Mutating a nanobody against acylphosphatase

The target is an acylphosphatase from Bacillaceae: MVRLHITVSGNVQGVGYRYFAQMKASQFGITGWVRNLSEGGVEIVAVGDRENLEQFMDSLREGNPFSKVTDISFVELEDTEPFHSFKIKY

The starting nanobody, numbered sequentially along its chain, is: EVQLVESGGGLVQPGGSLTLSCAASGFTFSTYKMAWYRQAPGKKRELVAYINAKGQTIYMKSVKGRFTISRDNAKNSVYLQMNSLRAEDTAVYYCAASLWGSSYKYWGQGTLVTVSS

Predicted complex (target, then binder):
């Protein structure tokens, strides 16, 4: 189990990106949350197996059809306790 | 037989630069996802940078703006340009390859980068 704090940059607000992230998290068994940042972009905390997180991040980098992802960065966190689900935060 | 061979490691002063190279053979390079991992003494191995077959990149936050991952499909090579090096970048750096939809199965032997005065 690995926990990542992920920051997504680009045209990713108001284009269904948070729902896209939630759908991909469900597909790859990722728990955590996603929210819009006030300055633009999206913030994600994601917990899962390393292999599943790699596939999740690949999906996040490609984005959904209405989004344009220009950059992703991440920090690996120490606490790996999973969440109950993957939720959109407001 | 799949081989990944890293090179370009060495001793460098803080603020300096190095370019790491990884030469790949034994698979269709242009379709693989490539990554650089690193492992410092006493720490777990961590993802530094990733580049997919389309050339899209992901970076560890602490290296963003300082490191650049790139690929040259004609030379079956992936590179890590490391600028503004810091002591905390000292580690063995590993090249890794992932087949579509799977974890990194193929790893290089590693190249040591030491950042010290």
């Amino acid at each position: 189990m690995v926990r990542l704090h992920i920051t997504v940059s680009g045209n990713v607000q108001g284009v269904g990106y948070r729902y896209f992230a939630q759908m991909k998290a469900s597909q790859f068994g990722i728990t955590g949350w996603v929210r819009n940042l006030s300055e633009g972009g999206v913030e994600i905390v994601a917990v899962g197996d390393r292999e599943n997180l790699e596939q999740f991040m690949d999906s996040l980098r490609e984005g959904n059809p209405f989004s344009k992802v220009t950059d992703i960065s991440f920090v690996e966190l120490e606490d790996t306790e999973p969440f109950h689900s993957f939720k959109i935060k407001y | 037989e799949v081989q990944l061979v890293e090179s370009g490691g060495g001793l460098v002063q803080p603020g300096g630069s190095l370019t790491l190279s990884c030469a790949a053979s034994g698979f269709t390079f242009s379709t693989y996802k490539m990554a650089w991992y690193r492992q410092a003494p006493g720490k777990k191995r961590e993802l530094v940078a990733y580049i997919n077959a389309k050339g899209q990149t992901i970076y560890m936050k602490s290296v963003k703006g300082r490191f650049t991952i790139s690929r040259d499909n004609a030379k079956n090579s992936v590179y890590l340009q490391m600028n503004s090096l810091r002591a905390e970048d000292t580690a063995v750096y590993y090249c890794a390859a992932s087949l579509w939809g799977s974890s990194y199965k193929y790893w290089g032997q590693g190249t040591l980068v030491t950042v010290s005065s």

All structures and binding outcomes here are computed predictions, and none is a measurement.

Q: What does I58L+Y104F do to the starting nanobody?

A: It brings a predicted loss. Binder I58 lies against target M57, R61, I72 and F74, whereas leucine misses R61. Binder F104 stays against target E54 and adds a backbone hydrogen bond. A poorer fit at 58 is plausible, though neither mutation is isolated.

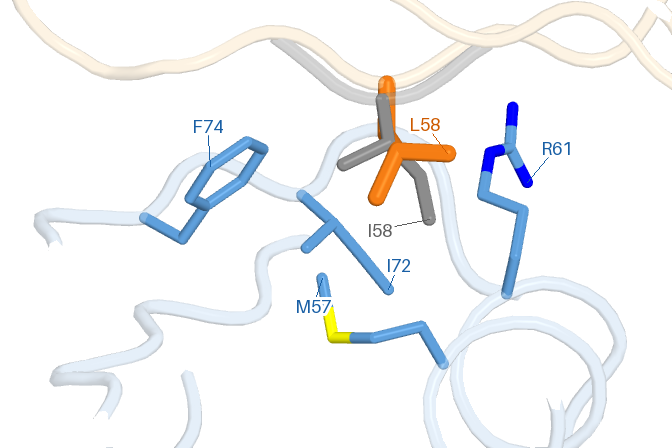
I58L beside target M57, R61, I72 and F74, with the old side chain gray, the new one orange and target residues blue. The close-ups each come from a single predicted structure, whose polar contacts are dashed; the description keeps to bonds found in a majority of the models.

Q: How does the starting design respond to N52D?

A: The modelled interaction gets weaker. Asparagine only grazes target D58, and aspartate holds no steady contact. Repulsion between the two acids may be responsible.

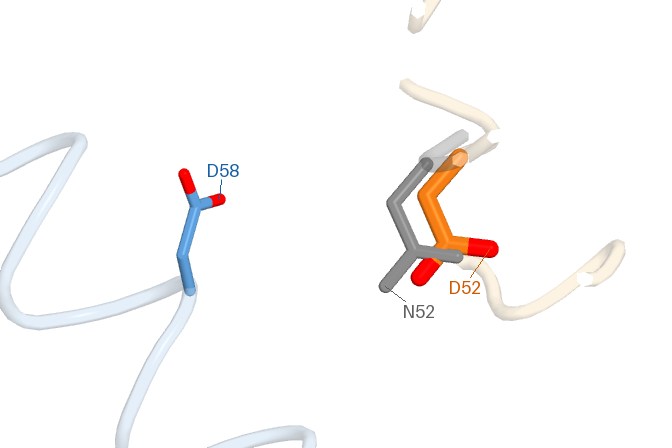
N52D near target D58.

Q: What about N52R+Q56R+G101Y?

A: This mutant is expected to be a much weaker binder. Originally Q56 rests against target R61, while N52 and G101 brush target D58 and Q55. With these bulkier side chains the nanobody cannot be placed reliably, so no new contacts explain the loss.

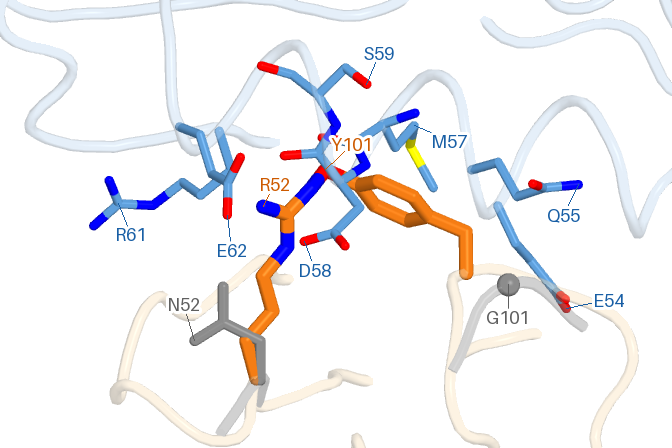
G101Y and N52R laid onto the earlier pose, near target Q55, D58 and R61.

Q: How does Y50K+K54Y+Y59H compare with the start?

A: It is a large predicted loss. The mutations remove the tyrosine hydrogen-bonded to target D58 and the lysine paired with target E62, and alter a residue whose backbone bonds to target F74. No dependable binding mode emerges, and the blame cannot be divided.

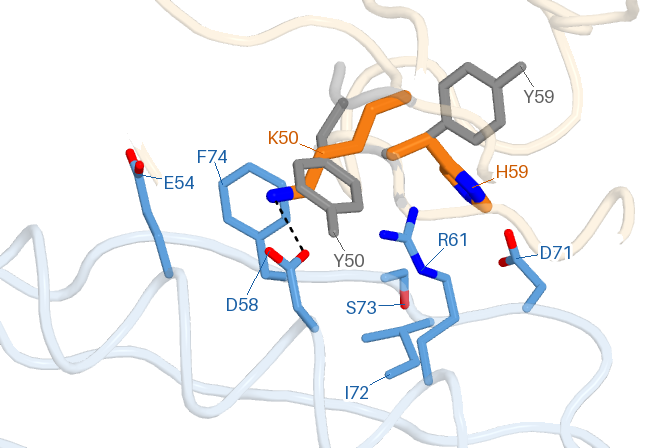
Y59H and Y50K with target D58, R61, I72 and F74.

Q: What happens with Y50D+S103K?

A: The modelled interaction gets stronger, making this the best design so far. Binder Y50 contacted target D58, but D50 forms a salt bridge with target R61, and the nanobody shifts. Binder N52 now leans on that arginine, and Q56 takes over from T57 in making a backbone bond to it, although binder K33 brings a like charge nearby. K103 only skims target E51, to which serine was hydrogen-bonded. The new bridge may contribute, but the mutations are not separated.

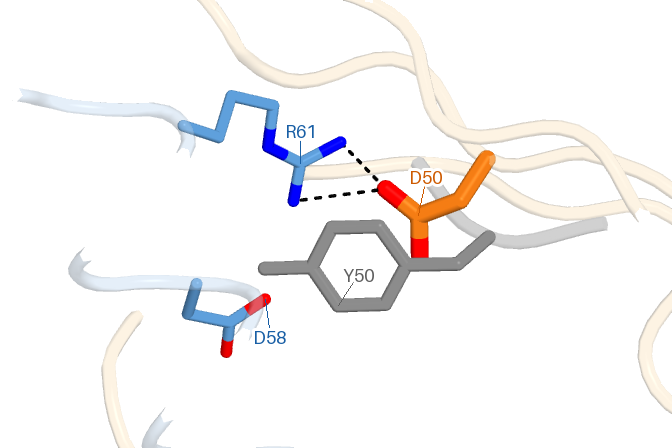
Y50D with target D58 and R61.

Q: With that pair carried forward, what does D50K+T57F+Y59L do?

A: It is predicted to be severely damaging. Lysine replaces the acid paired with target R61, probably inviting repulsion. Binder T57 and Y59 had bonded backbone to backbone along target T70, I72 and F74. The mutant's placement is too uncertain to show which change matters.

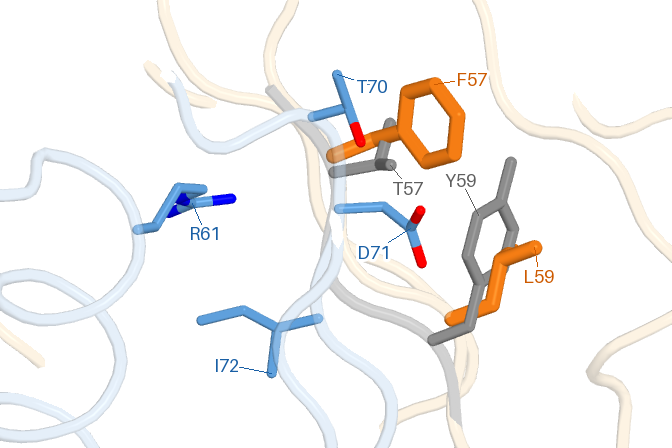
T57F and Y59L laid onto the earlier pose, beside target R61, T70, D71 and I72.

Q: How does N52S+I58L+K103D fare?

A: A weaker binder is expected. Serine lacks asparagine's hydrogen bond to target E62, binder K54 loses its bridge to the same residue, and L58 again misses target R61. D103 finds no lasting partner. New contacts from binder T57, W100 and G101 apparently do not compensate.

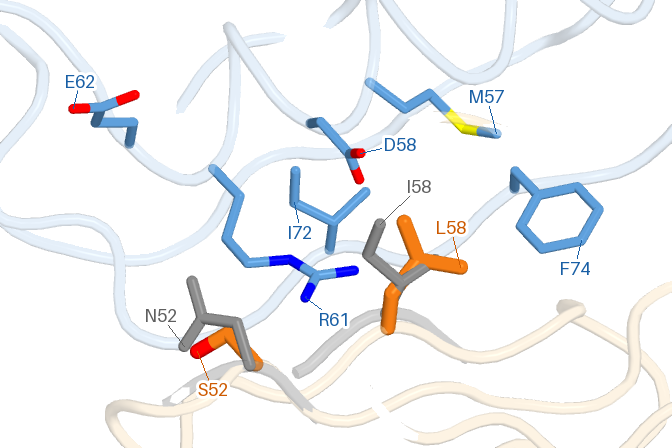
I58L and N52S among target M57, R61, E62, I72 and F74.

Q: What is the effect of D50Q+Q56H?

A: The result is a predicted loss. Binder position 50 trades its salt bridge with target R61 for a hydrogen bond to target D58. Histidine bonds to target E62 but drops glutamine's bonds to the backbone of target R61 and V69. Binder T57 also loses its backbone pairing with target I72.

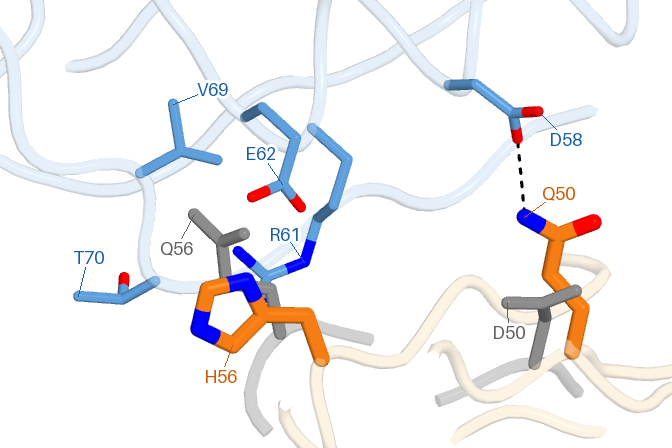
Q56H and D50Q with target D58, R61, E62 and V69.

Q: What about Q56I alone?

A: It is predicted to be advantageous and joins the best design so far. Isoleucine gives up glutamine's side-chain hydrogen bonds, keeps the backbone bond to target R61, and nestles against target R61, V69 and T70. This patch seems to suit a compact nonpolar group. Elsewhere, binder Y37, G101 and K103 gain polar contacts with target E54, D58 and E51, respectively.

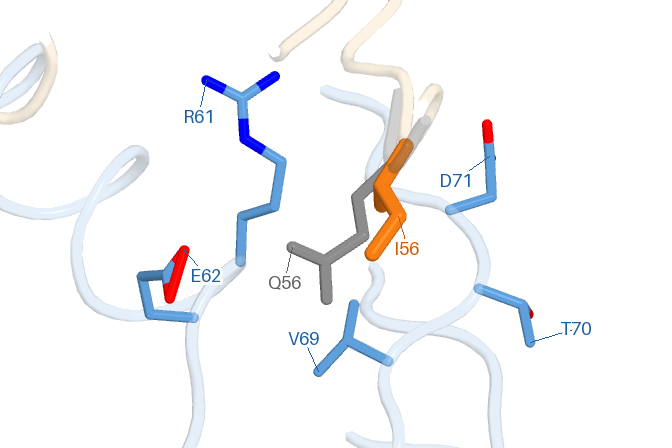
Q56I beside target R61, V69 and T70.

Q: On this background, what does N52K do?

A: The modelled interaction gets much weaker. Lysine still touches target R61 and gains a salt bridge with target E62, but its charge sits beside the arginine. That repulsion may outweigh the bridge, and binder T57 and G101 also lose backbone bonds to target I72 and D58.

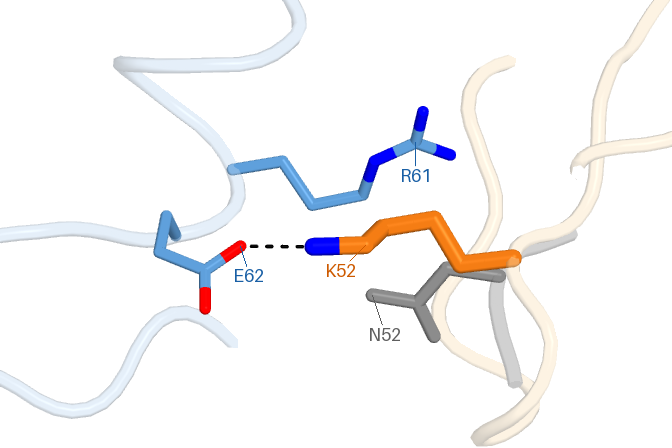
N52K with target R61 and E62.

Q: How does I56L fare?

A: It gives a large predicted loss. Leucine retains the contacts with target R61 but leaves target V69 and T70, and the same T57 and G101 bonds disappear. Since the two residues are isomers, shape appears to matter here beyond hydrophobicity, with isoleucine branching closer to the backbone.

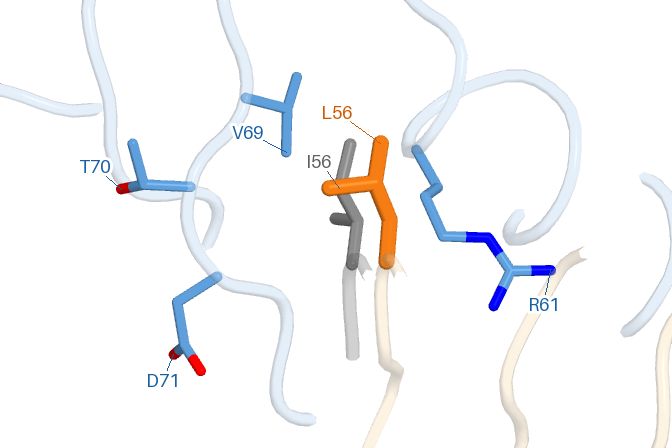
I56L beside target R61, V69 and T70.

Q: What follows from D50Y+I56F+K103S?

A: This mutant is expected to be a weaker binder. Tyrosine returns to target D58 at the cost of the bridge to target R61, and serine replaces a salt bridge to target E51 with a hydrogen bond. Phenylalanine lies on target R61 and E62, leaving V69 and T70. The nanobody shifts, with its K33 switching from target D58 to E54.

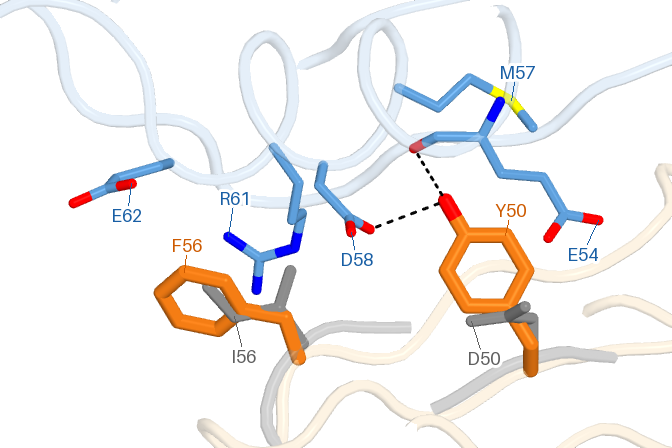
I56F and D50Y near target E54, D58, R61 and E62, with the old binder laid onto the new pose.

Q: What does N52E do?

A: It is predicted to be damaging. Glutamate rests against target R61 as asparagine does, without forming a salt bridge. The contacts do not explain the loss.

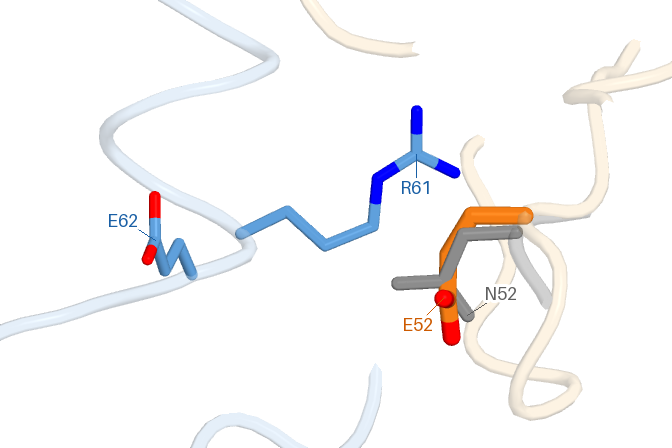
N52E with target R61 and E62.

Q: How about K33G+N52Y?

A: A far weaker binder is expected. Glycine removes the salt bridge to target D58, along with the like charge near target R61, and tyrosine may crowd that arginine. Without a trustworthy model of the complex, the cause stays open.

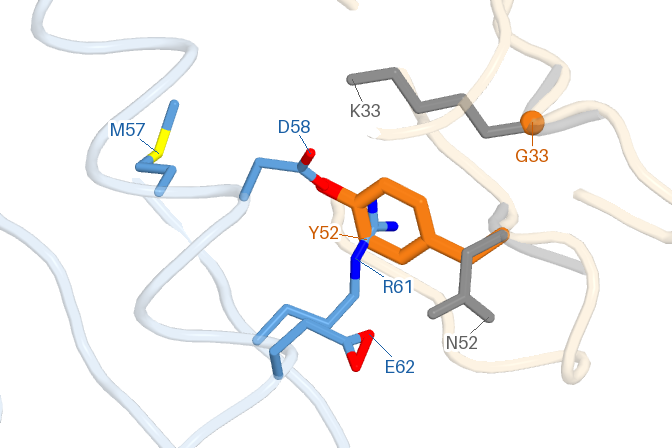
N52Y and K33G laid onto the earlier pose, near target D58, R61 and E62.

Q: What happens with I58N+Y59N?

A: The predicted loss is large. Binder I58 had covered target M57, R61, I72 and F74, while Y59 paired with the target strand. Small polar residues probably serve this largely nonpolar patch poorly, though the mutant has no reliable pose to confirm it.

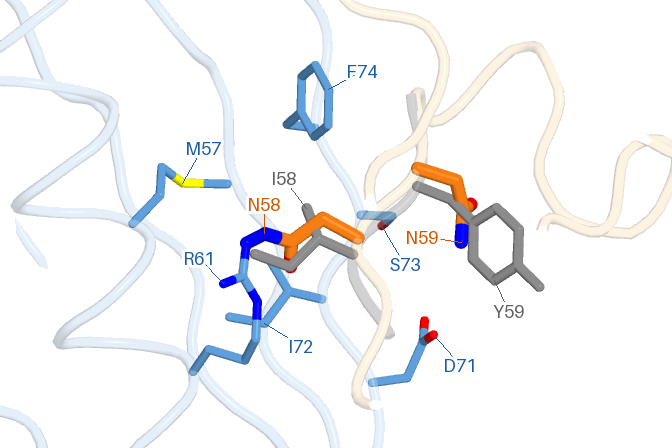
I58N and Y59N with target M57, R61, I72 and F74.

Q: What is the effect of N52D+Y104E+K105R?

A: It is a predicted gain, and the mutations are kept. D52 adds a salt bridge to the existing contact with target R61. R105 pairs with target E54 where lysine had no steady partner, and position 104 stays unengaged. Binder G101 and K103 lose their bonds to target D58 and E51. N52D was a predicted loss on the starting design, so the shifted pose may now suit it, but its share is not isolated.

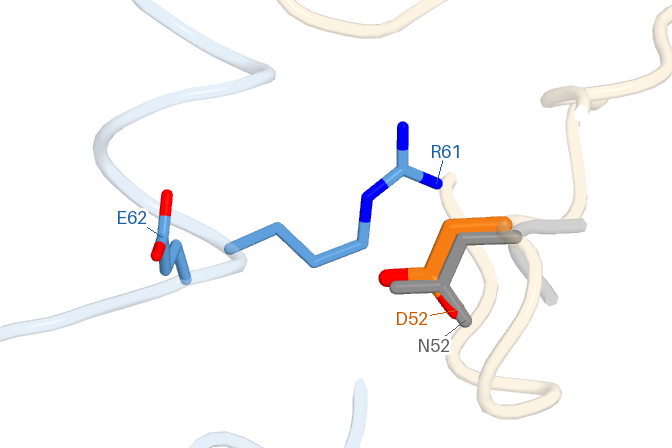
N52D with target R61 and E62.

The best design overall carries Y50D+N52D+Q56I+S103K+Y104E+K105R and is expected to be a much stronger binder than the start: EVQLVESGGGLVQPGGSLTLSCAASGFTFSTYKMAWYRQAPGKKRELVADIDAKGITIYMKSVKGRFTISRDNAKNSVYLQMNSLRAEDTAVYYCAASLWGSKERYWGQGTLVTVSS

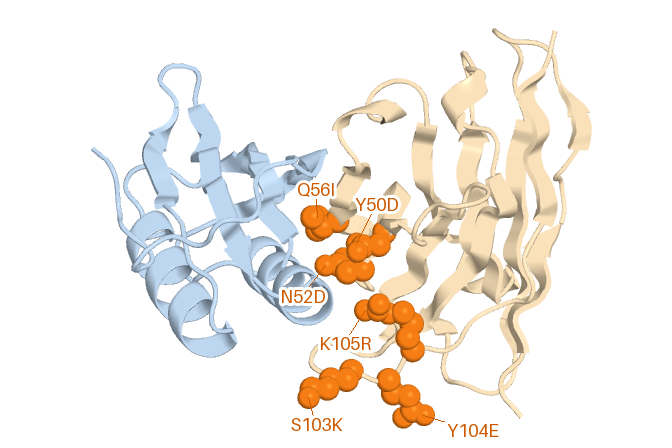
The final complex, with the target pale blue, the binder pale orange and side chains that differ from the start as orange spheres.

The predictions favor a binder that meets target R61 with short acids at 50 and 52, and the helix acids D58 and E54 with bases at binder 33 and 105. Much of this evidence comes from combined mutations, and aspartate at 52 appears in a gain only with D50 already present. They also favor isoleucine at 56 against target V69 and T70, isoleucine at 58 against target M57, R61, I72 and F74, and backbone pairing of binder 57, 59 and 61 with the target strand at I72 and F74.

The predictions argue against lysine or glutamate at binder 52 and leucine at 56. Less certainly, they discourage lysine at 50, aromatic rings at 56, glycine at 33, and leucine or asparagine at 58.